Designing a minibinder against a DUF1249 domain-containing protein

The surface the binder covers on its target, a DUF1249 domain-containing protein from Candidatus Competibacteraceae, combines a helix bearing aromatic and basic side chains with neighbouring strands and loops. Nothing here is measured: structures and binding outcomes alike are computational predictions.

Target sequence: MDLYERNYMMMRCLVPVMPVTGFDGVSRMDGATDLHLRVSERFRFTSEVMLTYRFERDGEIVCEPDLRVRVYHDARLAEVMTAHPRHAPAFDLEGDAAGGRVCERWRVNRFLFKWLGYCLRQGHGFRPPPPGG

Starting binder sequence: DEEEEEELAGLSPSERRKFRLNRISQSTLYEMMASAFYLYVNGLITDEQEDEMFEAMEAFLRLMKRLLSQ

Folding the sequences together gives this model.
């Protein structure tokens, strides 16, 4: 199973039912870092989300990791579209020609795989509320 | 830190210990994760070293959960 298929499976575990566009929620687990999910776009076959840790530091909110992830429901793939490392320029893998950043593209997606696994092992998830309240 | 001192006022010694441990835990986890992200995506550490950093974060979290439960 390739890396992008693995990331899709991990995203399905984390977000079993993709929320509507505009969803902005937080998963909180005892002792673990809060995980933020924002759904920026939701189409029939694809979704785009932001996955973020947020910290308040010196009166400022810092977001790292802060990954924009595209989920292809039809192809069962997920990939990172942008990433913002703290001390480096943001990676815009959609806006860059793929050929010049192949290694960074693979590494960012491997990081997503490890990070999703870490979050899931802490118990994180964005499940819809049960029906009927 | 004036805001922190106000939050600590009125807490028991046990509650102050938990507050301080939680602050240290969250700050440390943030720095570990930010470092792992920066180092790995820029190719400064190997796949195996990334794995080790995530293992270290998990071990640290287990320790802090134990300390916070005392």

The 70-residue binder meets the target mainly through its second and third helices. Each round makes one substitution in the running best, initially the starting binder.

Problem. In the first round, how does Asp51Glu look for binding?

Solution. Poor: predicted binding deteriorates sharply. Asp51, on the binder's third helix, forms salt bridges with target Arg110 and Lys114. Glutamate keeps the charge but adds a methylene group, and the binder can no longer be placed reliably. Reach may matter here as well as charge.

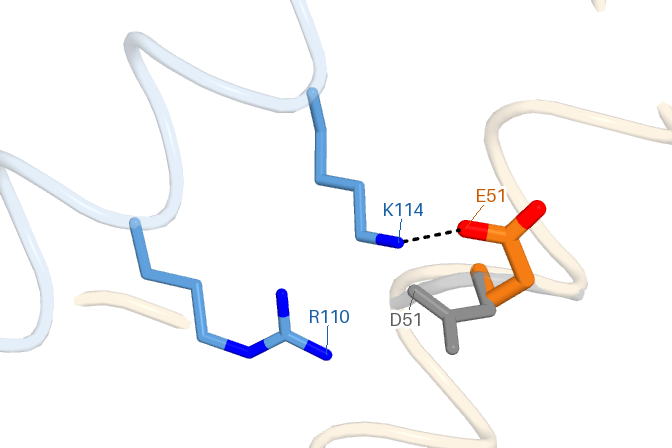
Asp51Glu beside target Arg110 and Lys114, with the old side chain gray, the new one orange and target residues blue. Each close-up shows one of several predicted models, with close polar atoms joined by dashes; the text counts only contacts that most of the models share.

Problem. If Glu50Tyr were the only difference from the running best, would binding remain the same?

Solution. No, it is predicted to fall steeply. Glu50, on the same binder helix, pairs with target Arg110 and rests against target Phe111. Tyrosine yields no dependable binding arrangement, so its contacts are unknown; a large ring with a polar tip may fit badly.

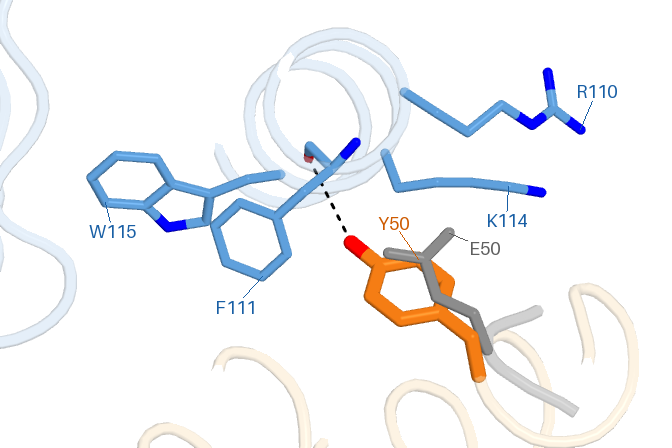
Glu50Tyr with target Arg110, Phe111, Lys114 and Trp115.

Problem. Does Asp47Ile reduce binding to the target?

Solution. Yes, greatly, according to the prediction. Asp47, on the binder's third helix, touches target Trp106 and makes a salt bridge and a backbone hydrogen bond with target Arg110. Isoleucine cannot pair with a charge, which may explain why the binder's placement becomes uncertain.

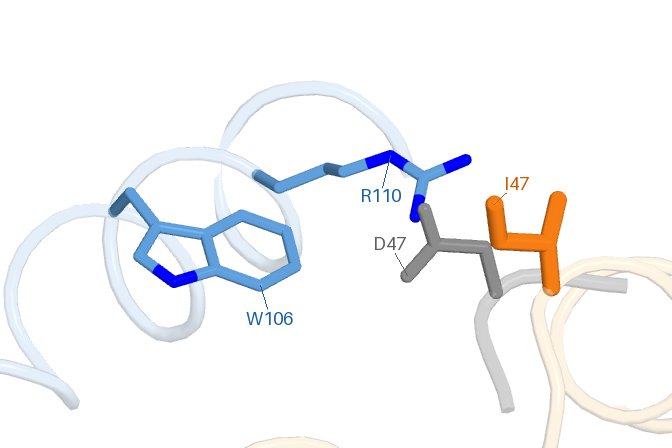
Asp47Ile with target Trp106 and Arg110.

Problem. Following Glu31Ile, how does the binder compare with the running best?

Solution. It is predicted to bind worse. Glu31, on the binder's second helix, forms salt bridges with target Arg57 and Arg86, whereas isoleucine only grazes Arg57. These arginines appear to prefer an acidic partner, and the starting binder remains the running best.

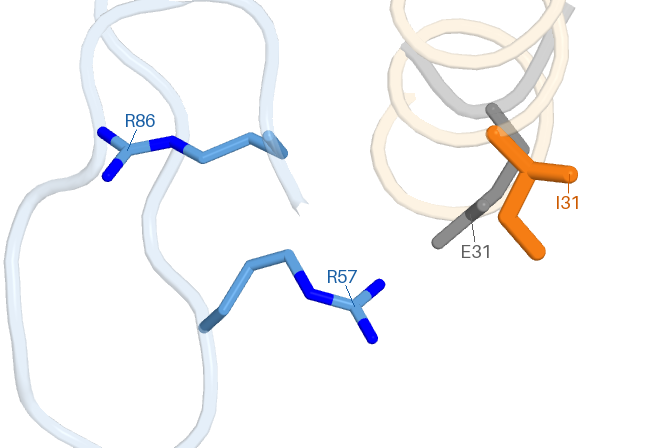
Glu31Ile with target Arg57 and Arg86.

Problem. How does Glu50Leu change binding?

Solution. It boosts predicted binding greatly and is carried forward. Leucine gives up glutamate's salt bridge to target Arg110 and lies against target Phe111 and Lys114. An aromatic ring and lysine's hydrocarbon stem plausibly suit a wholly nonpolar neighbour better than glutamate or tyrosine. Among other changes, binder Leu29 gains contact with target Phe55 and binder Tyr40 with target Phe111, while binder Met33 leaves target Tyr118.

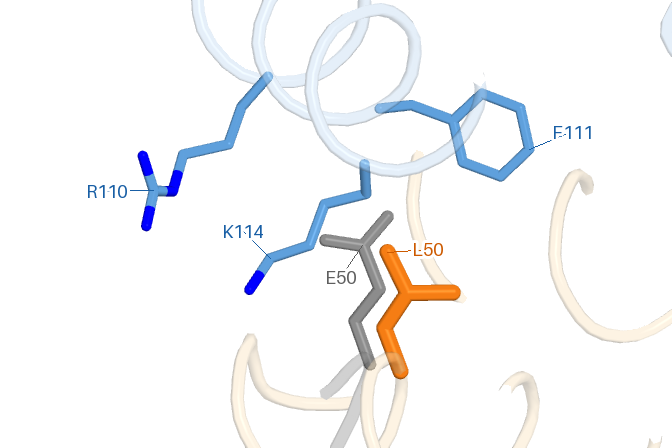
Glu50Leu with target Arg110, Phe111 and Lys114.

Problem. Does Tyr38Lys leave binding better or worse than in the running best?

Solution. Neither; predicted binding is about equal, so tyrosine stays. On the binder's second helix, Tyr38 touches target loop residues Pro85, His87 and Ala88. Lysine keeps only the His87 contact, suggesting that the ring's wider coverage adds little.

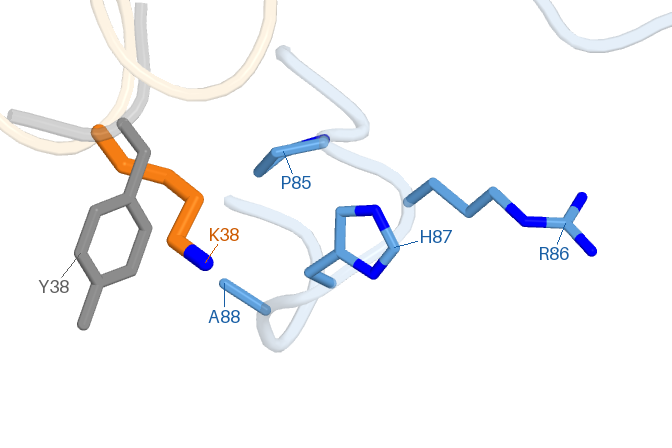
Tyr38Lys with target Pro85, Arg86, His87 and Ala88.

Problem. How does Phe37Ala look for binding?

Solution. Poor, with a large predicted loss. Phe37 reaches from the binder's second helix to target Pro65, Leu67, His84, Pro85 and Phe111. Alanine reaches only Phe111, probably leaving this mostly nonpolar pocket underfilled.

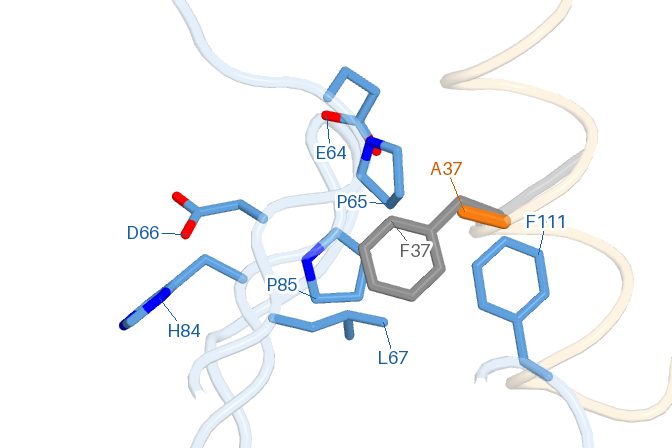
Phe37Ala with target residues including Pro65, Leu67, His84, Pro85 and Phe111.

Problem. If Tyr30Trp were the only substitution in the running best, would binding remain the same?

Solution. Yes, it is expected to stay about level, and tyrosine is retained. Tyr30, on the binder's second helix, meets target Phe55, Arg57 and Glu64. Tryptophan trades Glu64 for target Val62 and Arg86, while binder Glu31 loses its salt bridge to Arg57. The changes may cancel, or this position may contribute little.

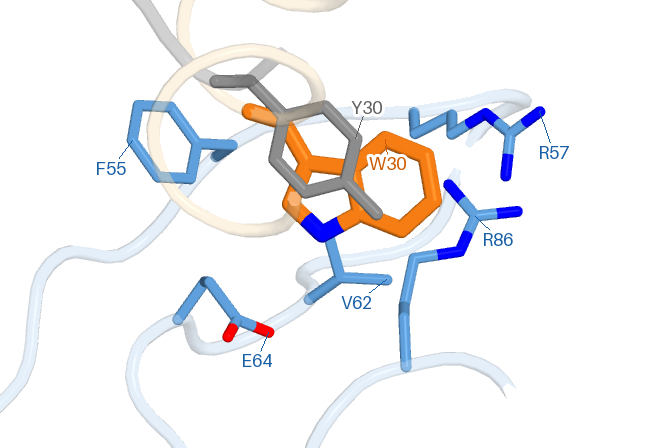
Tyr30Trp with target Phe55, Arg57, Val62, Glu64 and Arg86.

Problem. Does Leu61Tyr reduce binding to the target?

Solution. No, it increases predicted binding and joins Glu50Leu in the running best. Leu61, on the binder's third helix, only brushes target Gly31, Thr33, Tyr118 and Gln122. Tyrosine settles against the target loop of Gly31, Ala32 and Thr33 and hydrogen bonds to the Ala32 backbone. Its length and hydroxyl probably suit a loop whose small side chains leave the backbone accessible.

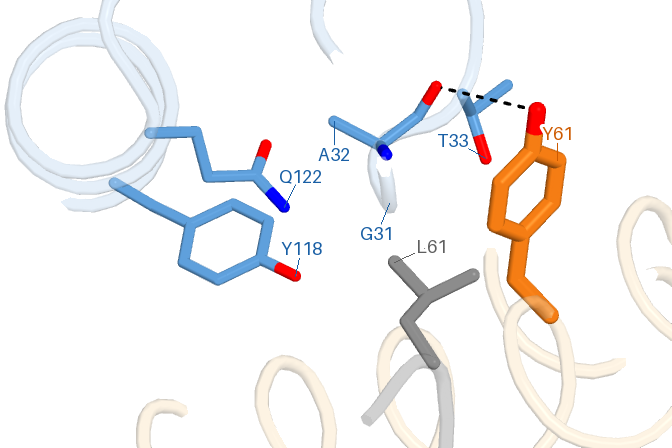
Leu61Tyr with target Gly31, Ala32, Thr33, Tyr118 and Gln122.

Problem. Following Phe37Leu, how does the binder compare with the running best?

Solution. Its modelled binding is weaker. Binder Phe37 now contacts target Leu67, Pro85, Val108 and Phe111. Leucine exchanges Val108 for target Pro65, and binder Gln26 loses its hydrogen bond to the backbone of target Glu56. Together with the alanine round, this suggests that the pocket prefers a ring's bulk or flat shape.

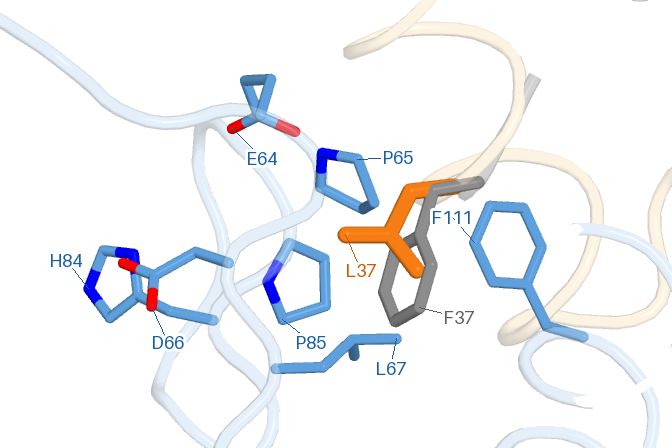
Phe37Leu with target residues including Pro65, Leu67, Pro85 and Phe111.

Problem. Briefly, how does Tyr40Phe change binding?

Solution. It leaves predicted binding much as it is and is not adopted. At this position on the binder's second helix, both rings lie against target Arg107, Arg110 and Phe111, and a backbone hydrogen bond to Arg107 persists. The hydroxyl seems dispensable.

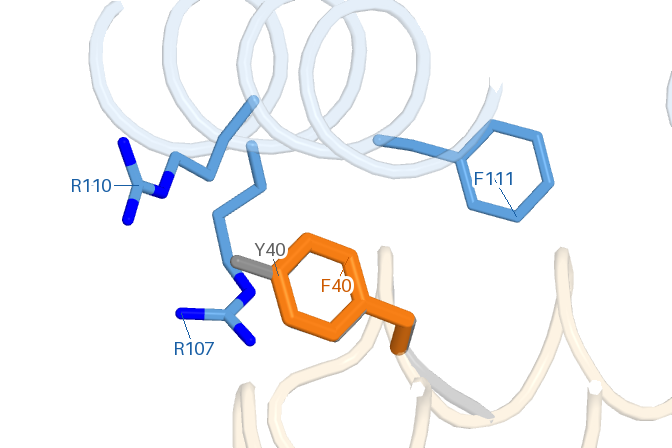
Tyr40Phe with target Arg107, Arg110 and Phe111.

Problem. Does Tyr30Ala leave binding better or worse than in the running best?

Solution. Neither; the two look about equal in predicted binding, and tyrosine stays. Binder Tyr30 now touches target Phe55, Arg57, Val62, Glu64 and Arg86, while alanine keeps only Phe55. The contacts do not explain this tolerance, but it agrees with the tryptophan round: size seems to matter little here.

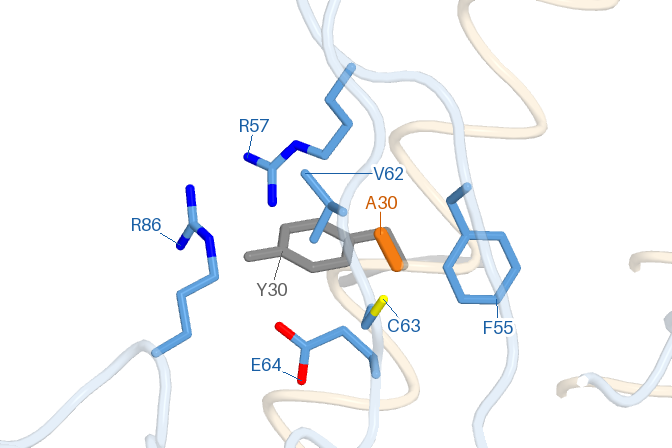
Tyr30Ala with target residues including Phe55, Arg57, Val62, Glu64 and Arg86.

Problem. How does Tyr61Pro look for binding?

Solution. Poor; computed binding deteriorates. Proline loses tyrosine's hydrogen bond to target Ala32 and scarcely reaches target Gly31 and Thr33. It may also distort the binder's third helix, where Phe54 loses a backbone hydrogen bond to target Tyr118.

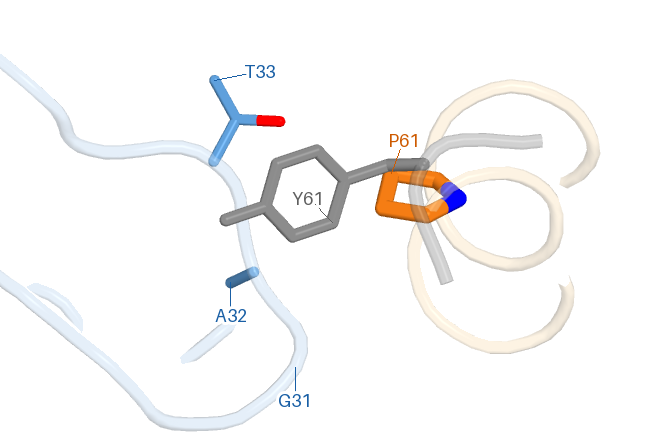
Tyr61Pro with target Gly31, Ala32 and Thr33.

Problem. If Arg62Asp were the only difference from the running best, would binding remain the same?

Solution. No, a large decrease is predicted. Arg62, on the binder's third helix, touches target Gly31 and hydrogen bonds to its backbone. Aspartate makes no lasting contact, plausibly because it is short and cannot donate that bond. Hydrogen bonds from binder Tyr61 to target Ala32 and from binder Tyr40 to target Arg107 also disappear.

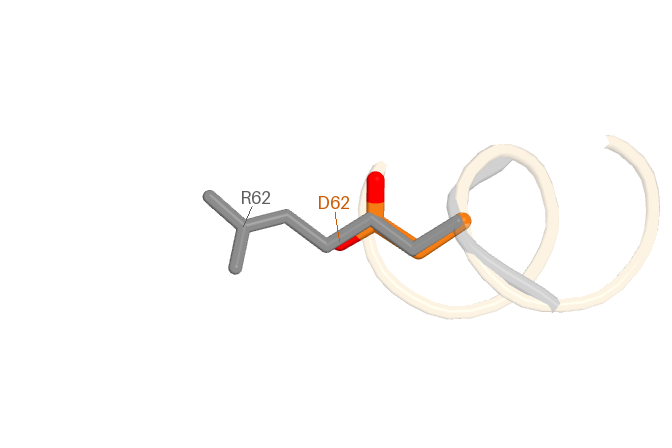
Arg62Asp, with the old binder laid onto the new pose and no target residue near enough to draw.

Problem. Does Leu50Phe reduce binding to the target?

Solution. No, predicted binding holds about steady, and leucine stays. Both side chains contact target Phe111 and Lys114. With phenylalanine the binder shifts: its Asn22 and Ser25 gain hydrogen bonds to the backbone of target Gly31, while some contacts with target Phe55, Glu56 and Arg57 are lost. A ring can apparently fit, so tyrosine's earlier loss may reflect its hydroxyl, although the binder then also differed at position 61.

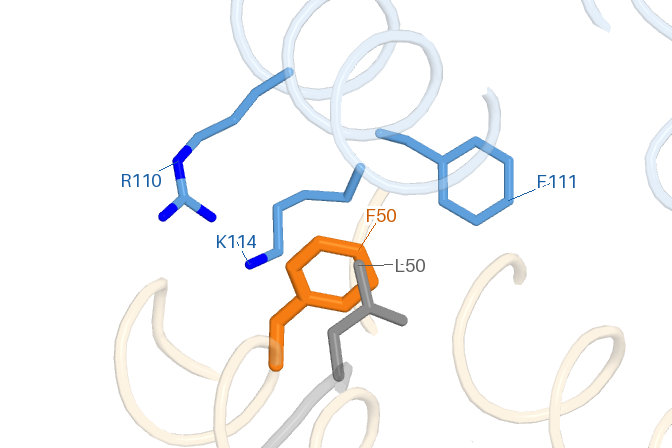
Leu50Phe with target Arg110, Phe111 and Lys114.

Problem. Following Glu3Arg, how does the binder compare with the running best?

Solution. It is predicted to bind comparably, and the substitution is not kept. Glu3, on the binder's first helix, only skims target Asp58; arginine skims target Asp58 and Gly59. The position is probably too peripheral for charge reversal to matter.

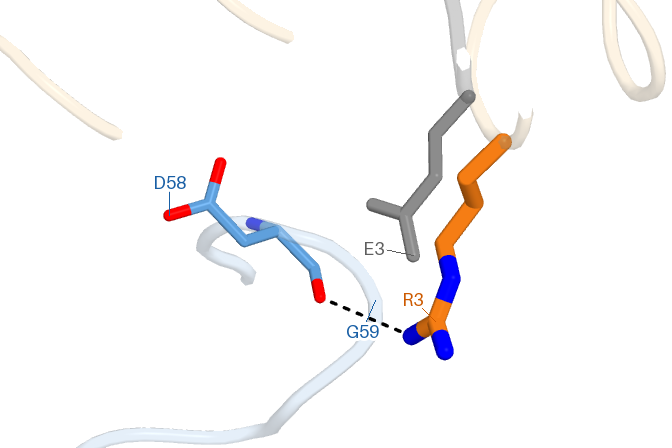
Glu3Arg with target Asp58 and Gly59.

The best design overall carries Glu50Leu and Leu61Tyr. Its interface is modelled with confidence, and it is predicted to bind far better than the starting binder.

Final binder sequence: DEEEEEELAGLSPSERRKFRLNRISQSTLYEMMASAFYLYVNGLITDEQLDEMFEAMEAFYRLMKRLLSQ

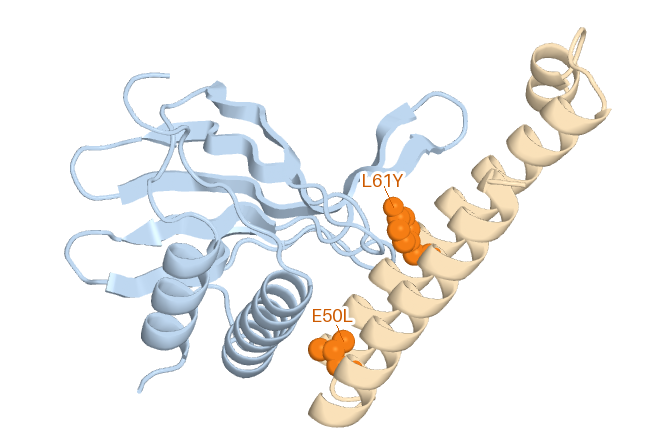
The final complex, with the target pale blue, the binder pale orange and the substituted side chains, Leu50 and Tyr61, as orange spheres.

The predictions favor nonpolar packing around target Phe111: phenylalanine at binder position 37, and leucine or phenylalanine at 50. Around this core they favor acids, with binder Glu31 facing target Arg57 and Arg86, and binder Asp47 and Asp51 facing target Arg110 and Lys114. At the target's Gly31 to Thr33 loop, they favor long hydrogen bond donors, binder Tyr61 and Arg62.

They disfavor smaller side chains at binder position 37, glutamate or tyrosine at 50, isoleucine at 31 or 47, a longer acid at 51, proline at 61 and aspartate at 62. Binder positions 3, 30, 38 and 40 tolerate the substitutions tried, with little change in predicted binding.